# Binder Side Chains Against an Activator of Hsp90 ATPase Homologue 1/2-like Domain

The target is the Activator of Hsp90 ATPase homologue 1/2-like C-terminal domain-containing protein from Proteiniclasticum, and the binder is a nanobody.

Target sequence: MNKDAIKICVKLPAVTKTVYETMLDPTKICFWRVPKDMECTLHEFQPFVGGWIRISLTYLDDTQVGKTGEHTDTYHGRFMELKPYEKIVEELQFESAEESLKNRMTLTFLLEEIKEGTKLTVIHEGLPESISMKDNEQGWLEALEQLRKILLLKEETIL

Starting binder sequence: QVQLVETGGGLVQAGGSLRLSCAASGNVNSNMPFGWYRQAPGKQRELVAAIASSGRTVYADSVQGRFTISRDNAKNAVYLQMNSLTPEDTAVYFCNALELSRLRRYKLLEYWGQGTQVTVSS

A model of the two together, with the target as the first chain:
């Protein structure tokens, strides 16, 4: 088993209920759960235990790119645990022709009430060995920064 | 369409105080959240403080209790009061404002100032 896991903690400017509901809101997923240089397409997002998740992340091509043109990373899975305002667990798998990319991953979000709002911990386990842990961690840091910004905006704009 | 200009940076002794100002111009509205970020040489840019239009604030752990962000909507200005400065606070400080994109892509628009240098000597 790949024992290395990514673990990231951030502070978010909202109470745990608001953070939880925002993270599980299908209309918000593509605003935040996407790395900086990618575009998000939401295929399925059924936020109940056993519900389906299917998301495509497409690289933005500012030069016609990279030798291949464009590349899309699609993953799917299910919600395994939903503990209101406290915990979200997803089991995910990349859709790839490469068998080495088909490991089942576990993604855990832990929400803890703090004076400033919420401490969110993201634990991402089971990454395929061919995926750079540093690049995946950077992608999560970018996504969580977007989540913070959405939460800052929430009181003046309708998303 | 929003321009941000930081002022107030400089050299200060450890234990001292400094106040940064950010003047916003262009299509500014009172609903925009603002923030201060900083970047030390060789490090990634990090959030220092942010303020929503509601007045709710967020601070990095390293500055909690020492720094205060505030805004003056009449002047389109955002401030960062920095007290009890240490050499670890030395960085270029950037003002930031956020706006939700009206485009069909799910993107936040970010506006950044050019930054102001803060240097804390021991």

Both the structures and the binding outcomes described here were computed from models of the two chains together; none was measured.

## CDR1 and the tip of CDR2

Trial 1 made two edits to the starting design, the first reference: P33N in CDR1 and S54N in CDR2 (both chains are numbered sequentially). The model placed neither Pro33 nor Ser54 reliably against the target. Variant P33N, S54N behaved as a compromised binder in the prediction, and the reference stood. Asn33 and Asn54 could not be placed reliably either, so the contacts do not explain the result.

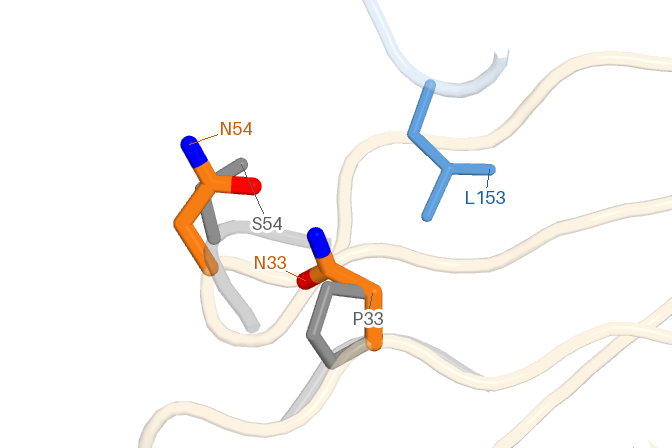
Close-up of P33N and S54N with the old binder laid onto the new pose, showing old side chains in gray, new ones in orange and the target's Leu153 in blue. Only one of the repeated predictions is pictured each time, with dashes for its possible hydrogen bonds; the discussion ignores those that don't recur across predictions.

## The two ends of CDR3

Trial 2 combined L98V and E110D, both in CDR3. Neither Leu98 nor Glu110 had a dependable position in the reference. L98V with E110D on the target: probable improvement, and a large one by prediction, so the pair became the new reference. Val98 now lay against the target's Lys149, and Asp110 formed a salt bridge with the same lysine. Since Glu and Asp carry the same charge, the shorter length of Asp may have mattered, but the two edits were not separated.

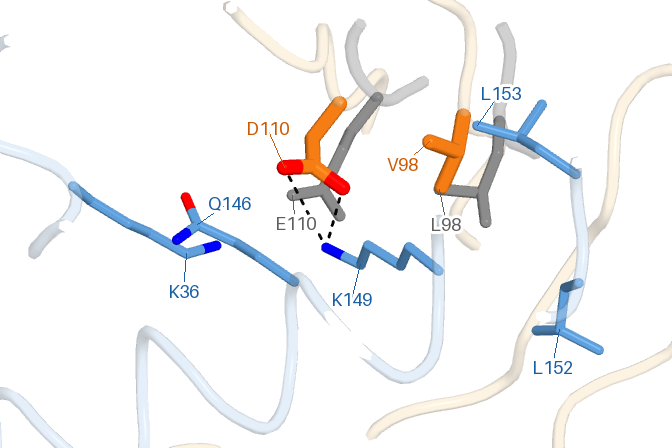
Close-up of L98V and E110D, with the target's Lys36, Gln146, Lys149, Leu152 and Leu153.

Trial 3 joined S53N in CDR2 to N96Y in CDR3. Ser53 had packed against the target's Glu156 and hydrogen-bonded to it through its own backbone, while Asn96 had only grazed Lys149. Carrying S53N and N96Y, the binder was predicted to attach to the target less firmly, and the reference was kept. Tyr96 did gain packing and a hydrogen bond at Lys149, but Asn53 kept only a marginal contact with Glu155, and the binder's Arg56 lost its salt bridge to that residue. The gain in CDR3 perhaps failed to offset the losses in CDR2.

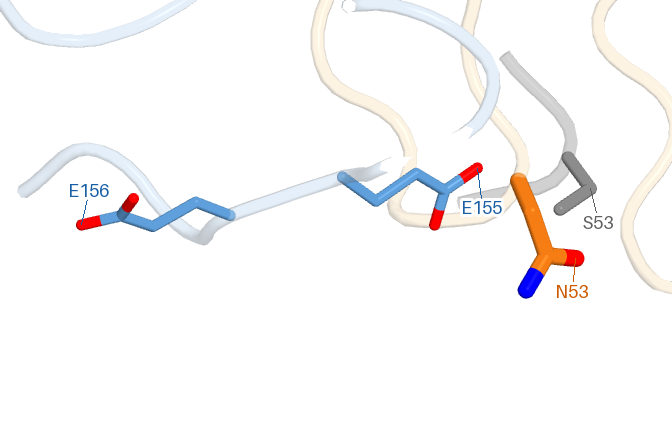
Close-up of S53N, with the target's Glu155 and Glu156.

## CDR2 and the CDR3 tyrosine

Trial 4 paired V58Y in CDR2 with Y106L in CDR3. Val58 had made slight contact with the target's Lys11, Pro13 and Arg148, and Tyr106 had packed against Cys30 and Phe31. V58Y with Y106L likely disfavored complex formation, strongly so in the prediction, and the reference was unchanged. The model gave no dependable placement for the variant. Leu is smaller than Tyr and lacks its aromatic ring, which may have weakened the contact with Phe31, although V58Y could share the blame.

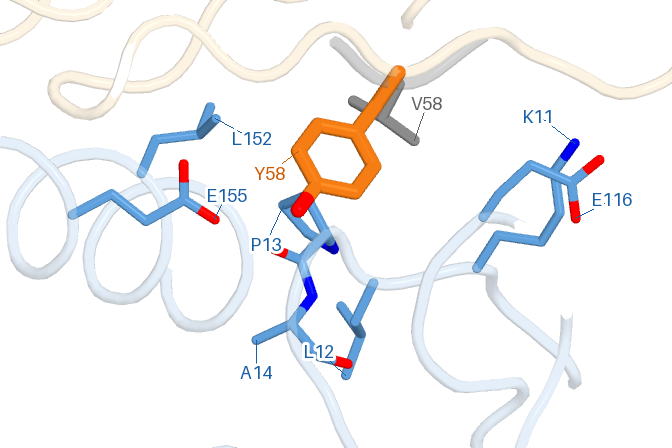
Close-up of V58Y, the variant laid onto the earlier design's pose, with the target's Lys11, Leu12, Pro13, Ala14, Glu116, Leu152 and Glu155.

Trial 5 brought together S54F in CDR2 and D110N in CDR3. Ser54 had hydrogen-bonded to the target's Glu155, and Asp110 had held its salt bridge with Lys149. Variant S54F, D110N behaved as a badly compromised binder by prediction, so the reference remained. Its pose could not be trusted, leaving no new contacts to read. Asn has no charge and cannot form the salt bridge, a likely contributor.

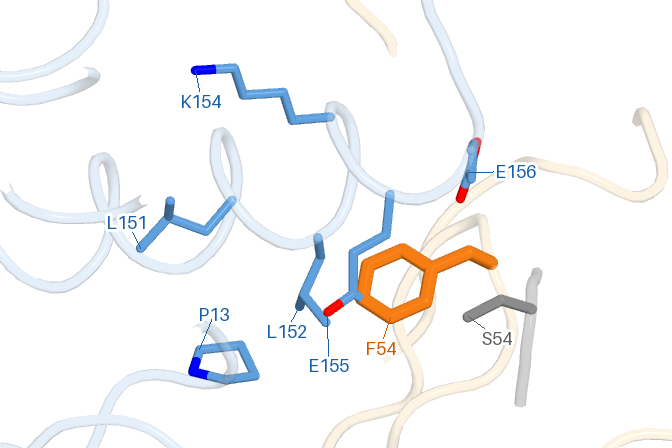
Close-up of S54F, the variant laid onto the earlier design's pose, with the target's Pro13, Leu151, Leu152, Lys154, Glu155 and Glu156.

Trial 6 tested I51S in CDR2 with L108K in CDR3. Ile51 had touched the target's Leu152 lightly, whereas Leu108 had rested against Gln146 and Ile150. I51S with L108K on the target: probable impairment, predicted to be large, and the reference held. Again the new side chains had no reliable position. A charged Lys was probably a poor replacement for a nonpolar side chain beside Ile150.

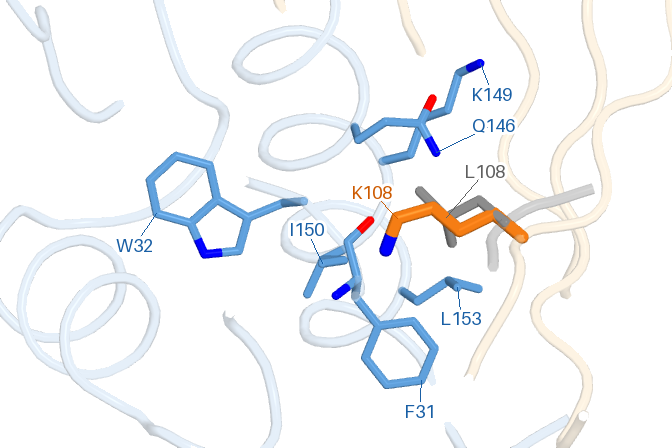
Close-up of L108K, with the target's Phe31, Trp32, Gln146, Lys149, Ile150 and Leu153.

Trial 7 changed two arginines, with R56V in CDR2 and R104K in CDR3. Arg56 had packed against the target's Pro13 and Glu155, formed a salt bridge with Glu155 and hydrogen-bonded through its side chain to the backbone of Pro13. Arg104 had made only slight contact with Leu60. Carrying R56V and R104K, the binder was predicted to attach far less firmly, and the reference was retained. No trustworthy pose emerged. Val's side chain can form neither a salt bridge nor a hydrogen bond, which may explain part of the loss.

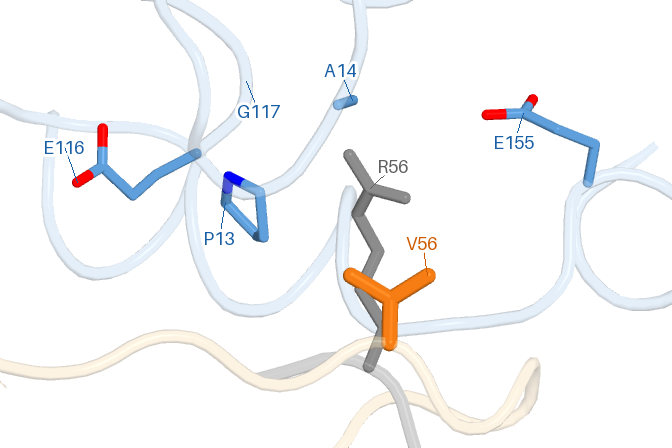
Close-up of R56V, with the target's Pro13, Ala14, Glu116, Gly117 and Glu155.

Trial 8 set A52P in CDR2 beside Y106I in CDR3. Ala52 had packed against the target's Leu152, and Tyr106 against Cys30 and Phe31. A52P with Y106I likely disfavored complex formation, by a wide predicted margin, and the reference stayed in place. The model could not settle the variant's contacts. Ile, like Leu in trial 4, offers no aromatic ring to Phe31, a plausible factor that A52P leaves unproven.

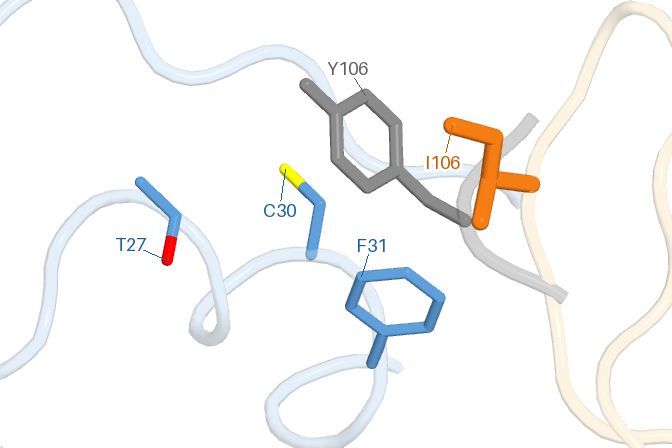
Close-up of Y106I, with the target's Thr27, Cys30 and Phe31.

Trial 9 used Y59W in CDR2 and Y106W in CDR3. Tyr59 had hydrogen-bonded to the target's Lys11 through its backbone, and Tyr106 had its usual contacts with Cys30 and Phe31. Variant Y59W, Y106W behaved as a much poorer binder in the prediction, leaving the reference as it was. Its pose was also unreliable. Trp keeps an aromatic ring but is bulkier than Tyr, so size may matter at position 106 as well as aromaticity.

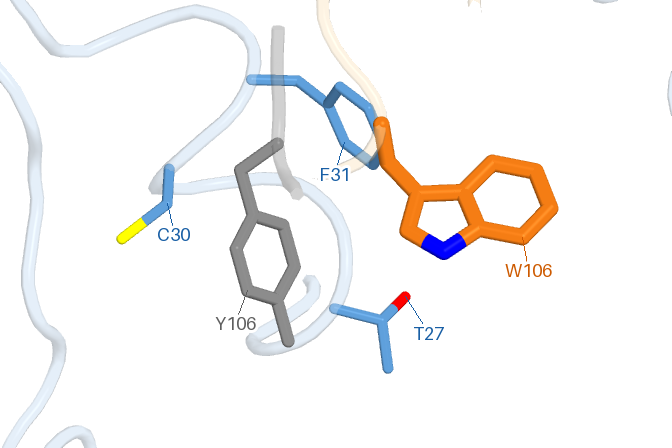
Close-up of Y106W, with the target's Thr27, Cys30 and Phe31.

## The basic patch, Phe31 and CDR1

Trial 10 introduced V58D in CDR2 and L100I in CDR3. Val58 had only brushed the target's Lys11, Pro13 and Arg148, and Leu100 had packed against Phe31 and Leu153. V58D with L100I on the target: probable improvement by prediction, and the pair became the new reference. Asp58 formed a salt bridge with Arg148 and packed against Pro13. Ile100 stayed on Phe31 but exchanged Leu153 for Thr157 and Ile158, while the binder's Arg56 lost its salt bridge to Glu155. The acidic side chain's attraction to basic Arg148 is a likely reason, though L100I was not tested apart.

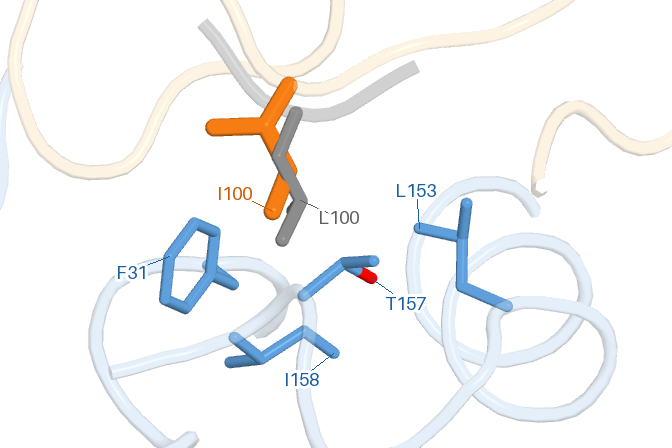
Close-up of L100I, with the target's Phe31, Leu153, Thr157 and Ile158.

Trial 11 coupled N31L in CDR1 with D110Y in CDR3. Asn31 had packed against the target's Thr157, and Asp110 had kept its salt bridge with Lys149. Carrying N31L and D110Y, the binder was predicted to attach to the target far less firmly, and the reference was not replaced. The variant had no dependable pose. Tyr, like Asn in trial 5, lacks the negative charge needed to pair with Lys149, which probably contributed.

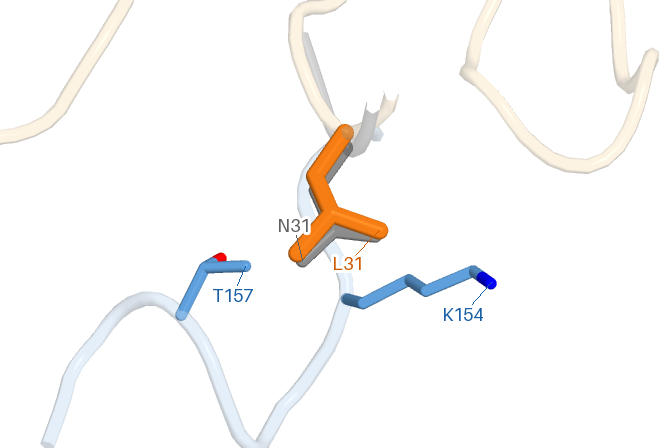
Close-up of N31L, with the target's Lys154 and Thr157.

Trial 12 put P33L in CDR1 together with I100Y in CDR3. Pro33 had packed against the target's Leu152 and Leu153, and Ile100 against Phe31, Thr157 and Ile158. P33L with I100Y likely favored complex formation, according to the prediction, and both edits passed into the new reference. Leu33 kept its two leucine contacts and added Lys149. Tyr100 held Phe31 and regained Leu153, while Asp110 gained a salt bridge with Lys36. Leu33's larger nonpolar side chain may have helped, but the edits' shares cannot be divided.

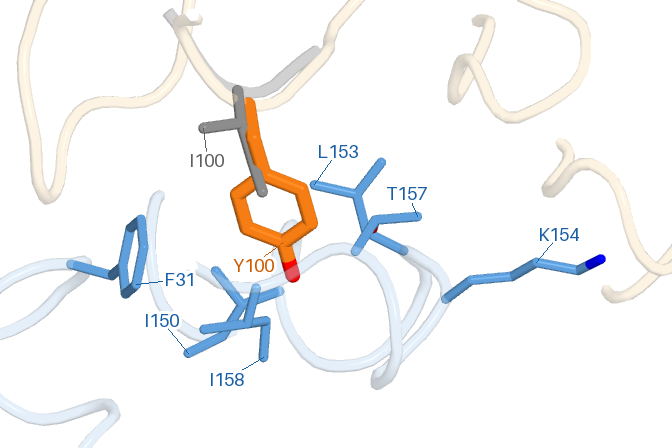
Close-up of I100Y, with the target's Phe31, Ile150, Leu153, Lys154, Thr157 and Ile158.

Trial 13 altered CDR3 twice, with Y100H and R105K. Tyr100 had packed against the target's Phe31 and Leu153, and Arg105 had scarcely met Leu159. Variant Y100H, R105K behaved as a binder about equivalent to the reference in the prediction, and the reference was not replaced. His100 stayed against Phe31 and reached Glu156, Lys105 packed against Ile158, and Leu108 picked up Leu153. His is also aromatic, which may be why the contact with Phe31 survived.

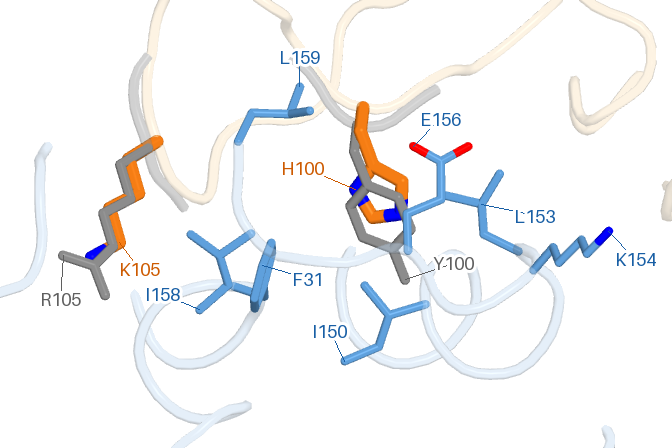
Close-up of Y100H and R105K, with the target's Phe31, Ile150, Leu153, Lys154, Glu156, Ile158 and Leu159.

## Leu108 and the charged edge of CDR2

Trial 14 matched S53I in CDR2 with L108Y in CDR3. Ser53 had made slight contact with the target's Lys154, and Leu108 had packed against Gln146, Lys149 and Ile150. S53I with L108Y on the target: probable impairment, predicted to be large, so the reference stood. Tyr108 made only faint contact with Phe31, Ile150 and Leu153, and Ile53 with Glu156. Elsewhere, Tyr100 lost Leu153 and Asp110 lost Lys36. Tyr is larger and more polar than Leu, and may have fitted this site less well.

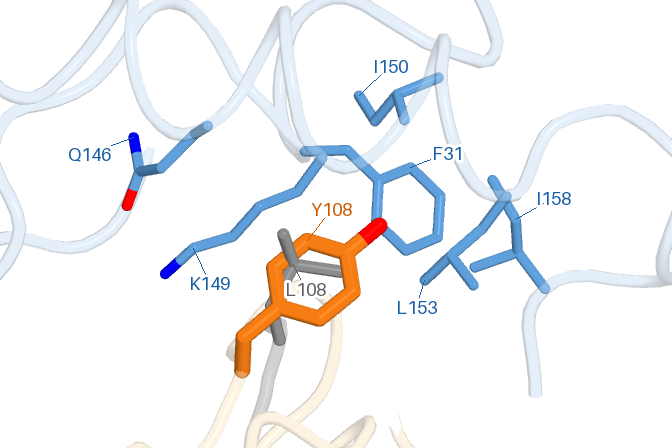
Close-up of L108Y, with the target's Phe31, Gln146, Lys149, Ile150, Leu153 and Ile158.

Trial 15 made A52Y and D58A, both in CDR2. Ala52 had packed against the target's Leu152. Asp58 had formed salt bridges with Lys11 and Arg148 and packed against Pro13. Carrying A52Y and D58A, the binder was predicted to attach less firmly, and the reference was kept. The whole pose shifted. Tyr52 hydrogen-bonded to Thr157 and to the backbone of Leu152 and packed against Glu155, while Ala58 moved to Leu159. Ala cannot form salt bridges, and Tyr52's new contacts perhaps did not make up for their loss.

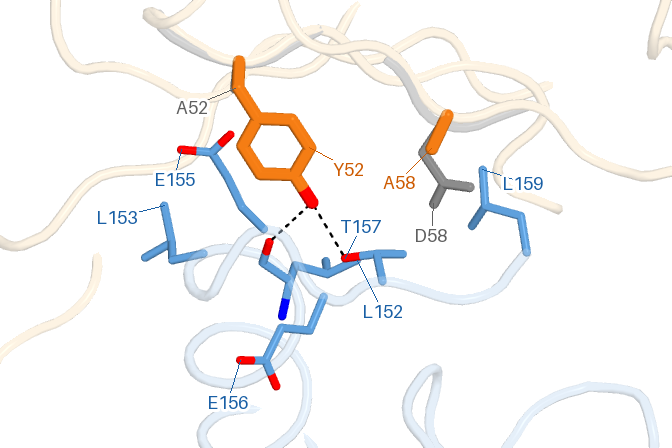
Close-up of A52Y and D58A, the old binder laid onto the new pose, with the target's Leu152, Leu153, Glu155, Glu156, Thr157 and Leu159.

Trial 16 combined D58K in CDR2 with R104L in CDR3. Asp58 had its salt bridges with the target's Lys11 and Arg148, and Arg104 had lightly touched Glu39 and Leu60. D58K with R104L likely disfavored complex formation, heavily so in the prediction, and the reference remained. Lys58 turned to Leu152, and Leu104 found no lasting contact. The binder's Tyr37 and Leu47 both lost Arg148. Repulsion between Lys58 and the target's basic residues is a likely cause.

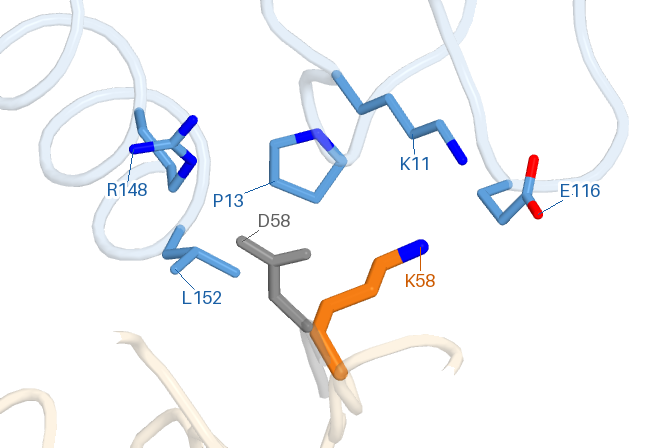
Close-up of D58K, with the target's Lys11, Pro13, Glu116, Arg148 and Leu152.

Trial 17 tried D58E in CDR2 with K107V in CDR3. Asp58 had the same contacts as in trial 16, and the side chain of Lys107 had hydrogen-bonded to the backbone of the target's Met38. Variant D58E, K107V behaved as a compromised binder by prediction, and the reference was unchanged. Glu58 kept Arg148 and Pro13 but lost Lys11, as did the backbone of Tyr59. Val107 only skimmed Phe31. Val's side chain cannot replace the hydrogen bond of Lys107, which may have added to the loss.

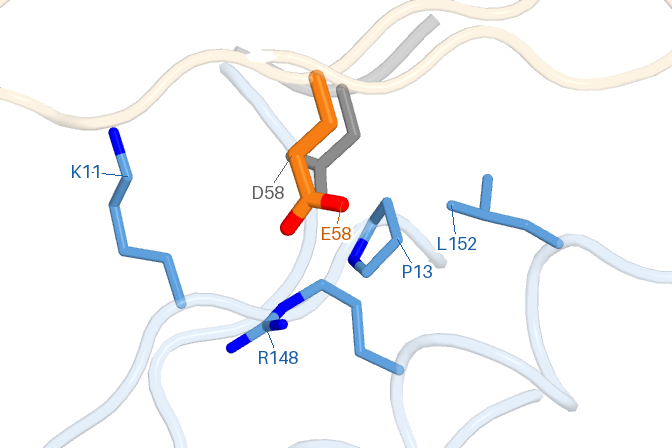
Close-up of D58E, with the target's Lys11, Pro13, Arg148 and Leu152.

## The best design

The best design overall was the reference set in trial 12. It differs from the start by P33L, V58D, L98V, L100Y and E110D, and was predicted to bind far better.

Best binder sequence: QVQLVETGGGLVQAGGSLRLSCAASGNVNSNMLFGWYRQAPGKQRELVAAIASSGRTDYADSVQGRFTISRDNAKNAVYLQMNSLTPEDTAVYFCNAVEYSRLRRYKLLDYWGQGTQVTVSS

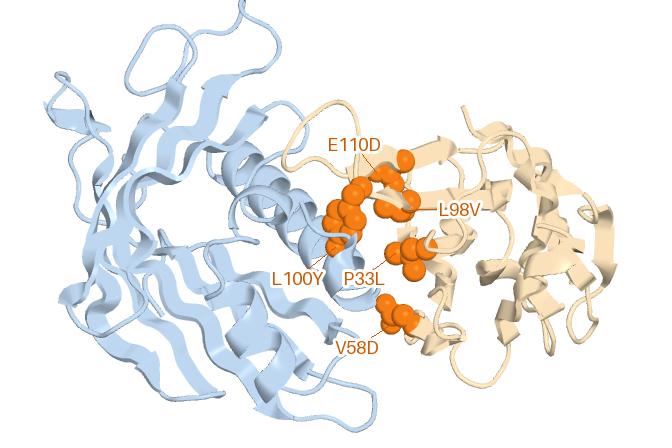
The whole final complex, with the target in pale blue, the binder in pale orange and the side chains that differ from the start as orange spheres.

## What this target wants from a binder

Every trial changed two residues at once, so these lessons describe what the predictions favor, not the proven effect of any single edit.

The predictions favor acidic side chains facing the target's basic residues. Asp58 meets Lys11 and Arg148; Ala, Lys and Glu there all accompanied losses, so both charge and length may count. Asp110 meets Lys149 and Lys36, and neither Asn nor Tyr served in its place.

Against Cys30 and Phe31, they favor Tyr106; Leu, Ile and Trp all came with large losses. Position 100, also on Phe31, seems more tolerant, with Tyr and His predicted about equal. Nonpolar side chains suit Leu33, beside Leu152 and Leu153, and Leu108, beside Ile150, where Lys and Tyr both fared much worse.

In CDR2, a small residue at 52 and Arg56 look worth keeping, as does Lys107 in CDR3, though the evidence for each is confounded by a partner edit. The choices to avoid are a positive charge at 58, the loss of the negative charge at 110, and any of the tested replacements for Tyr106.